# Designing a minibinder for an ABM domain-containing protein

The target is an ABM domain-containing protein from Caulobacteraceae.

Target sequence: MALMVTYDEPNVSREDYDAVRAQVGWENAPPMGCLLHMSYFDDAGFHTVDIWNSQAELDAYLAKRFNPALKVLQLPDAAPKAIDLHLVAASPALEKYFLPAAAVD

Starting binder: GPRWFYMAEDPEAQEIFKDLIKRLLKAVDDVYDALQEAGGDPEKKDEAYEAFDAALDAAWDDFVEELEELERQ

The two are predicted to dock like this:
């Protein structure tokens, strides 16, 4: 069952976010099962919406990559919200707005 | 190895995506509150999920319409 996962972090800075992404290796090794990641910063903090393929894949990412990165960086535990999705579909209209990163072999 | 597809730099489209994110965040917050208030009551849980699905559908429909309007400009 696919799920929507949200983070709403009033005390996460851009520097904190960038450090976690680097520690996880997120840019070059997308987590298995993370299908979509959208985020923004505003005056209320850091906000993220993810789509994950399964709870099992999310749990594995949190345990193996994300939570250890928080510990290494001495950042607080995160408590995301997760809710099962009835349907996941992407409109063809999205295709033009997303560009592949350069492949590295 | 697999790579992300990244959103192109398009400030008007980026704002439309940000509005979608805000509505999805609110929908998740609202369903979390509704499920907590339901306390395991099957009918109240069903109502919470129905409201969540409706909120997602509305947010998605508005998002697609805004993108299509941008493309017509």
């Amino acid at each position: 069952m696919a799920l929507m996962v949200t983070y709403d972090e009033p005390n996460v800075s851009r520097e904190d976010y960038d450090a976690v992404r680097a520690q996880v290796g997120w840019e070059n090794a997308p987590p298995m099962g993370c299908l979509l990641h959208m985020s923004y910063f505003d005056d209320a903090g850091f906000h993220t919406v993810d789509i994950w393929n399964s709870q099992a894949e999310l749990d594995a990412y949190l345990a193996k990559r994300f939570n250890p990165a928080l510990k290494v960086l001495q950042l607080p535990d995160a408590a995301p919200k997760a809710i099962d999705l009835h349907l996941v579909a992407a409109s063809p209209a999205l295709e033009k707005y997303f560009l592949p990163a350069a492949a590295v072999d | 190895g697999p790579r992300w597809f990244y959103m192109a730099e398009d400030p008007e489209a980026q704002e439309i995506f940000k509005d979608l994110i805000k509505r999805l965040l609110k929908a998740v917050d609202d369903v979390y509150d509704a499920l907590q208030e339901a306390g395991g009551d099957p009918e109240k849980k069903d109502e919470a999920y129905e409201a969540f699905d409706a909120a997602l559908d509305a947010a998605w429909d508005d998002f697609v319409e805004e993108l299509e309007e941008l493309e017509r400009q």

All structures and outcomes here are computational predictions, not laboratory measurements.

## The N-terminal loop and helix 1

Problem: Trial 1 makes the replacements M7→V, Y32→F and L35→Q in the starting binder, the current lead. Do they raise affinity?

Solution: No, predicted affinity falls, so the lead stays. In helix 1, F32 still rests against target K81 and A82 but loses tyrosine's hydrogen bond to the A82 backbone. Binder positions 7 and 35 also lose faint contacts, so blame cannot be assigned.

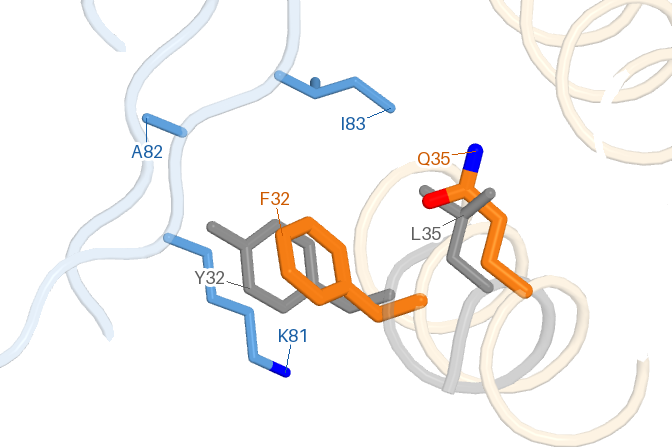
Y32→F and L35→Q near target K81, A82 and I83, with old side chains gray, new ones orange and target residues blue. In every panel, a dashed line is a polar contact in that particular model; the discussion ignores those that don't recur across predictions.

Problem: Do R3→V, K18→F and L20→S in trial 2 make the association less stable?

Solution: Yes, far less stable in the prediction, with no reliable binding arrangement. In the lead, loop residue R3 only grazes the target, while helix 1 places K18 against target Y40 and L20 near M38. These modest contacts do not explain so large a loss.

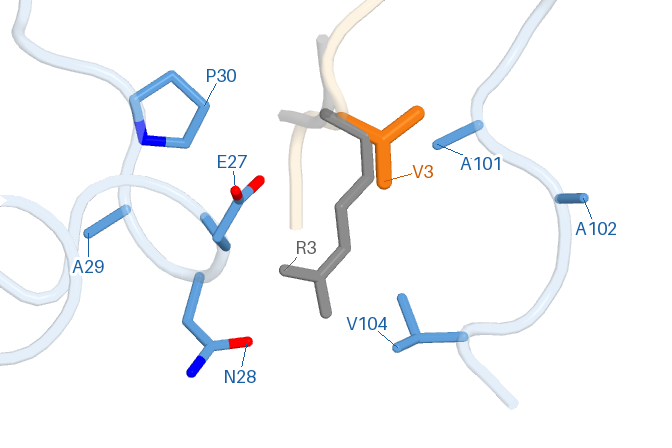
R3→V near target E27, N28, P30 and A101.

Problem: Imagine that trial 3 differs from the current lead only by W4→E. How does its affinity compare?

Solution: It is predicted to be lower. The binder's tryptophan lies against target W26, P30, P31 and C34. Glutamate keeps W26 and forms a salt bridge with target R21, but gives up the rest, and neighbouring loop contacts disappear. A charge pair apparently cannot replace the broad ring.

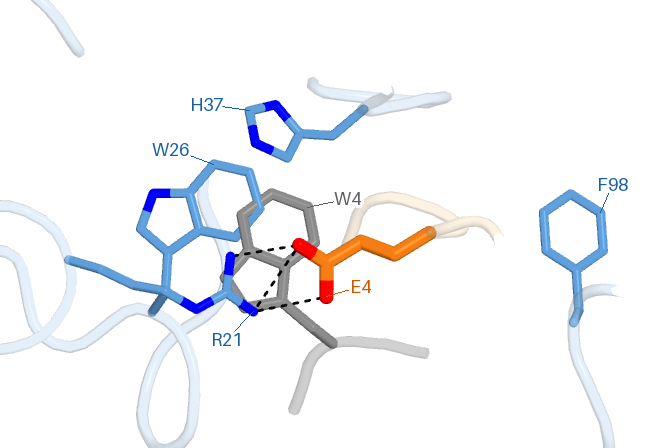
W4→E near target R21, W26, H37 and F98, with the old binder laid onto the new pose.

## Contacts along both helices and the loop

Problem: Would D53→Q, W60→M and L67→M, all in helix 2, hurt binding in trial 4?

Solution: Yes, they are predicted to hurt. Binder Q53 still brushes target H86 and M67 still meets Y97, but M60 loses tryptophan's contact with target L94. That lost nonpolar cover is a plausible cause, though it is not tested alone.

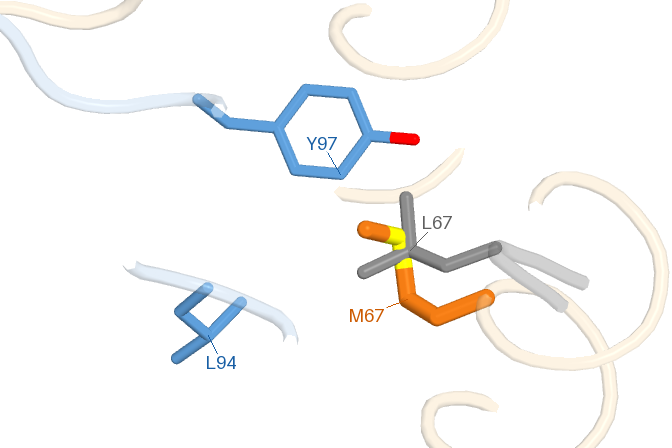
L67→M beside target L94 and Y97.

Problem: Trial 5 combines R3→K, F17→P and V28→K. Is binding tighter, looser or the same?

Solution: Much looser, by prediction, and the complex cannot be modelled with confidence. Binder F17 normally nestles against target L94, Y97 and F98, and V28 against M4, T6 and K81. Proline may disrupt helix 1, while lysine would bring a positive charge near target K81.

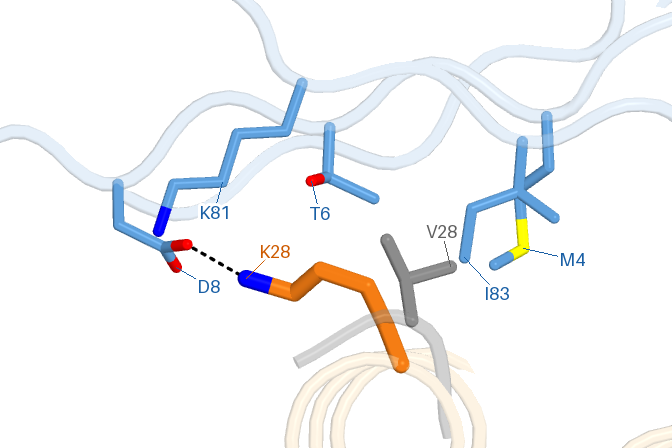
V28→K among target M4, T6, D8, K81 and I83.

Problem: Do M7→W, V28→W and Y49→M give trial 6 a gain in affinity?

Solution: No, predicted affinity drops sharply, leaving no dependable pose. Tryptophan may be too bulky for the spot binder V28 fills beside target M4, T6 and K81. However, the loop also gains bulk, and helix 2 loses the ring that covers target I83.

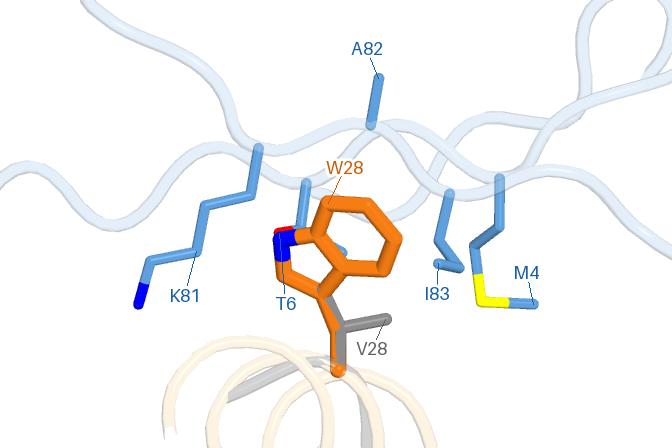
V28→W near target M4, T6, K81 and I83, with the variant laid onto the earlier design's pose.

Problem: Does trial 7, with R3→L, Y6→V and D10→L in the loop, destabilize the association?

Solution: Yes, the modelled association is less stable. Binder L3 gains packing on target F98 and P100, and L10 on Y97. But position 6 loses its hydrogen bonds to target E27 and the L99 backbone, and binder A8 loses its backbone bond to Y97. The added nonpolar contact seemingly does not compensate.

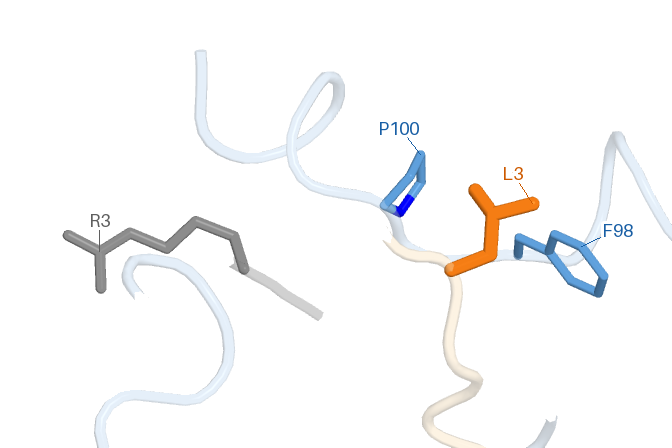
R3→L beside target F98 and P100, with the old binder laid onto the new pose.

Problem: Suppose trial 8 carries L24→M, Y32→K and F52→W. How does its affinity compare with the current lead's?

Solution: It is predicted to be far lower, with no trustworthy placement on the target. Binder L24 ordinarily contacts target M4 and V49, Y32 contacts K81 and A82, and F52 contacts I83 and L85. Crowding or repulsion between lysines could each contribute.

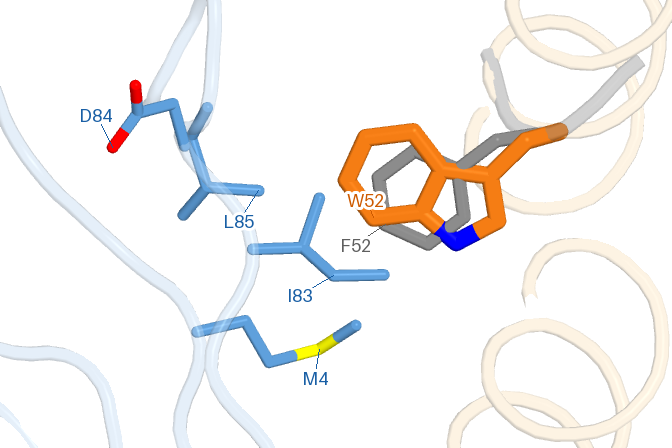
F52→W near target M4, I83, D84 and L85.

## Around the target's strands

Problem: Would R3→M, K18→I and L25→A in trial 9 harm the binder's grip?

Solution: Yes, a weaker grip is expected. In helix 1, L25 sits against target T6, Y40, H47 and V49, a patch that alanine hardly reaches. Neither M3 nor I18 of the binder holds a steady contact. An underfilled patch is one likely explanation.

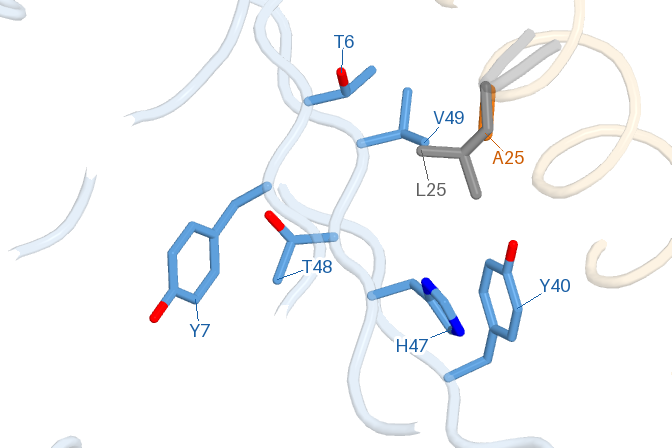
L25→A facing target T6, Y40, H47 and V49.

Problem: Trial 10 makes K18→I alone. Is binding tighter, looser or the same?

Solution: About the same in the prediction, so the lead stays. Here isoleucine leans on target Y40 as lysine does, suggesting that the charge is dispensable. This points toward the other replacements as the source of trial 9's loss.

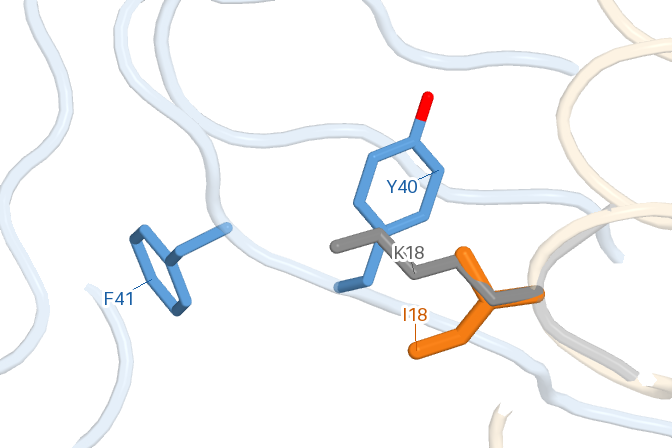
K18→I beside target Y40 and F41.

Problem: Do F5→L, L25→I and Y49→R increase affinity in trial 11?

Solution: Yes, predicted affinity improves, and all three replacements enter the current lead. Binder L5 retains packing on target F98, L99 and P100, while I25 keeps T6, H47 and V49 but not Y40. In helix 2, R49 trades packing on target I83 for a hydrogen bond to the D84 backbone. Binder W4 also shifts toward target L36 and H37. No single replacement can take the credit.

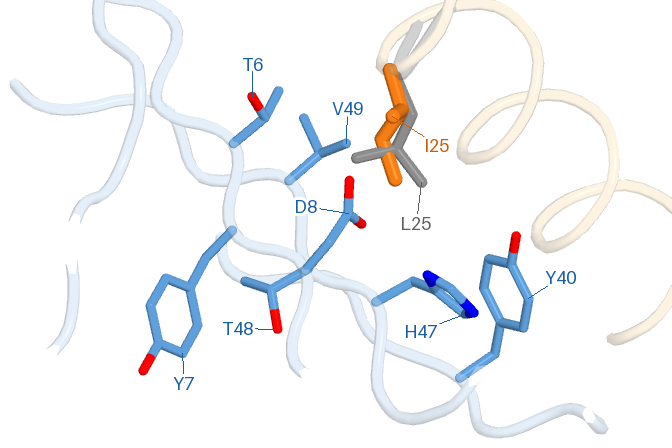
L25→I near target T6, Y40, H47 and V49.

Problem: Does I21→M in trial 12 make the association less stable?

Solution: No, it is predicted to be more stable, and M21 is carried into the current lead. This helix 1 methionine touches the same target residues as isoleucine: M38, S39, Y40 and V49. Its flexible, unbranched chain may fit them better, and binder I25 now reaches Y40.

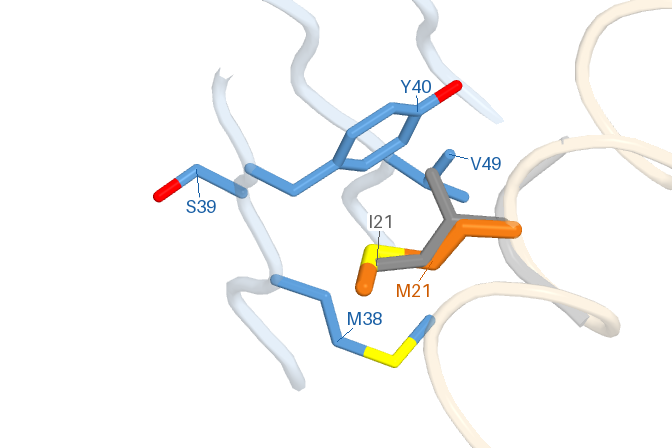
I21→M against target M38, S39, Y40 and V49.

## The loop and the flanks of the interface

Problem: Picture the current lead with P2→I, R3→L and W4→E, as in trial 13. How does affinity compare?

Solution: Predicted affinity is lower. Binder I2 takes over target W26, P30 and C34 from the tryptophan, L3 bonds backbone to backbone with H37, and E4 pairs with R21. The loop appears to slip, losing L5's packing on target L99 and P100 and Y6's backbone bond to L99.

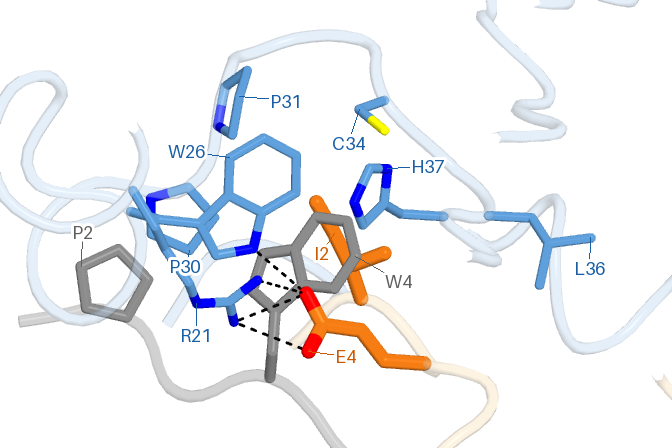
W4→E and P2→I near target R21, W26, P30, C34 and H37, with the old binder laid onto the new pose.

Problem: Would L5→S, M7→S and R49→E hurt binding in trial 14?

Solution: Yes, according to the prediction. Small, polar S5 abandons target F98, L99 and P100, and the loop's backbone bonds to L99 and Y97 vanish. Binder E49 cannot donate arginine's hydrogen bond to the target D84 backbone. Either loss could matter.

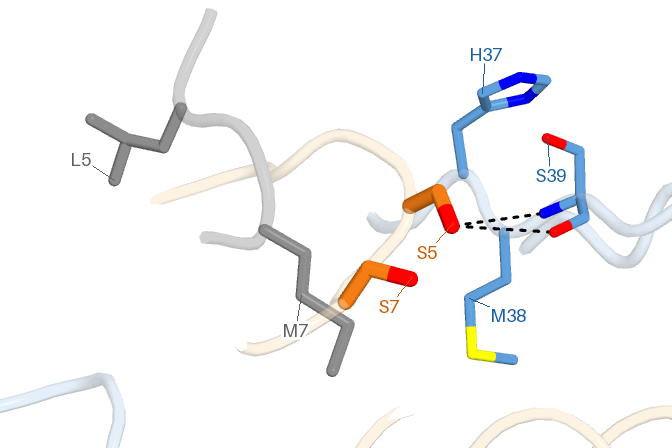
L5→S and M7→S near target H37, M38 and S39, with the old binder laid onto the new pose.

Problem: What is the verdict on R3→Q, K22→N and L56→Y in trial 15: tighter, looser or the same?

Solution: Roughly the same predicted binding, so none is kept. Binder N22 adds a hydrogen bond to target Y40. In helix 2, Y56 reaches much further than leucine, contacting target M4, L85 and H86 and bonding to the L87 backbone. Binder W60 loses target L94, perhaps offsetting these gains.

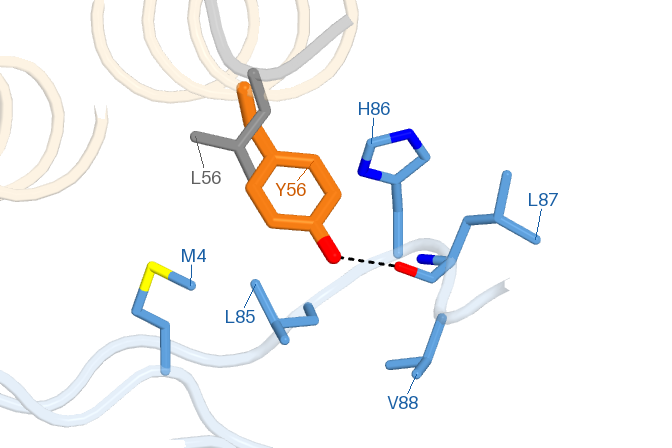
L56→Y near target M4, L85, H86 and L87.

Problem: Trial 16 applies W4→E alone to the current lead. Is it an affinity-raising replacement?

Solution: No, it reduces predicted affinity. The salt bridge to target R21 forms again, but position 4 loses target P30, C34 and L36. The backbone bond to target L99 passes from binder Y6 to E4, suggesting that tryptophan helps hold the loop in register.

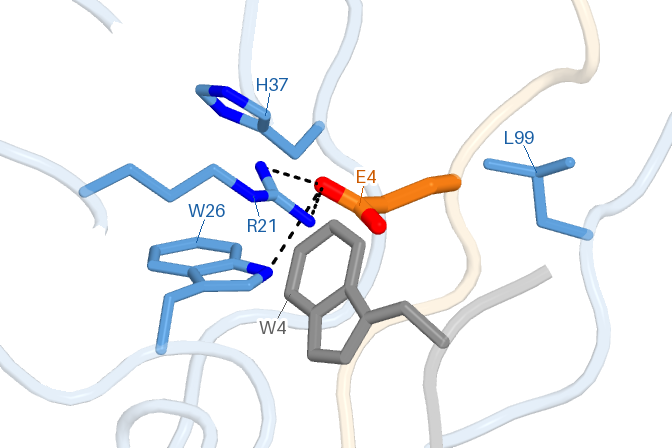
W4→E near target R21, W26, H37 and L99, with the old binder laid onto the new pose.

Problem: Do M21→K, D29→Y and Y32→W in trial 17 destabilize the association?

Solution: Yes, the predicted loss is severe, and no convincing complex emerges. Lysine would put a charge against nonpolar target M38 and V49. The other helix 1 replacements remove D29's salt bridge to target K81 and the Y32 hydroxyl that can bond to the A82 backbone. Their effects cannot be separated.

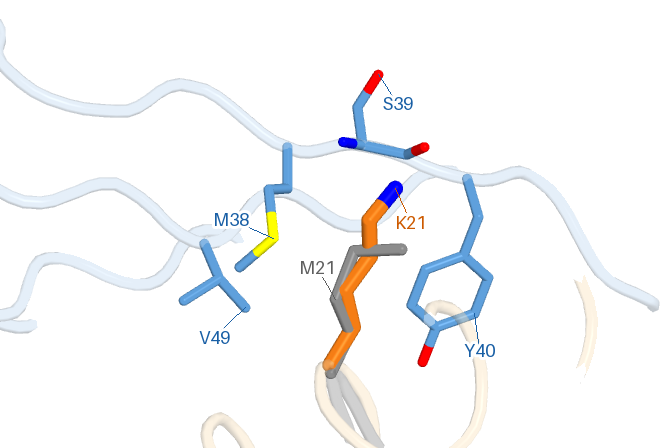
M21→K near target M38, S39, Y40 and V49, with the variant laid onto the earlier design's pose.

Problem: Imagine that R3→L is the only change in trial 18. How does affinity compare with the current lead's?

Solution: It is expected to be lower. Arginine has no steady contact, whereas leucine settles on target P100. Binder L5 then loses target L99 and P100, and Y6 loses its backbone bond to L99. Leucine may compete with its neighbours for this patch.

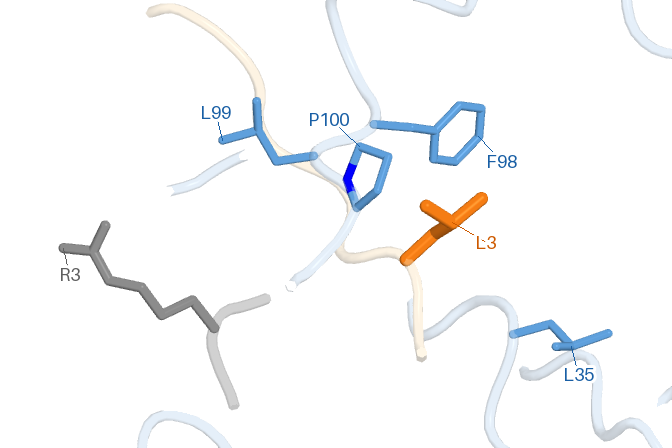
R3→L near target L35, F98, L99 and P100, with the old binder laid onto the new pose.

## What this target wants

The best design overall comes from trial 12. It carries F5→L, I21→M, L25→I and Y49→R, and is predicted to bind better than the starting binder.

Final sequence: GPRWLYMAEDPEAQEIFKDLMKRLIKAVDDVYDALQEAGGDPEKKDEAREAFDAALDAAWDDFVEELEELERQ

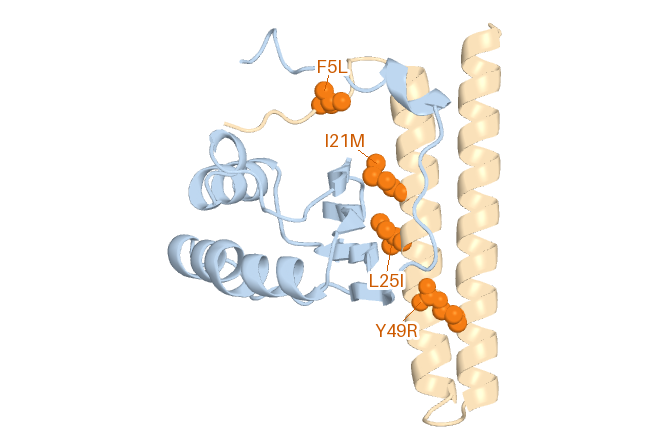
The final complex, with the target pale blue, the binder pale orange and side chains that differ from the start as orange spheres.

In the binder's loop, the predictions favor tryptophan at position 4, a nonpolar residue at 5, and backbone bonds from Y6 and A8 to target L99 and Y97. In helix 1, they favor methionine over isoleucine at 21, while position 18 accepts lysine or isoleucine.

Evidence elsewhere comes from combined replacements and is less certain. The favored designs place nonpolar L24, I25 and compact V28 on the target's strands, with F17 and W60 against target L94. Binder F52 covers target I83 and L85, D29 pairs with K81, and Y32 and R49 donate hydrogen bonds to the target backbone.

The predictions argue against glutamate at binder position 4 and leucine at 3, and more tentatively against proline in helix 1, charge at 21, alanine at 25, and bulk or charge at 28. New contacts appear to offer little when they displace existing ones.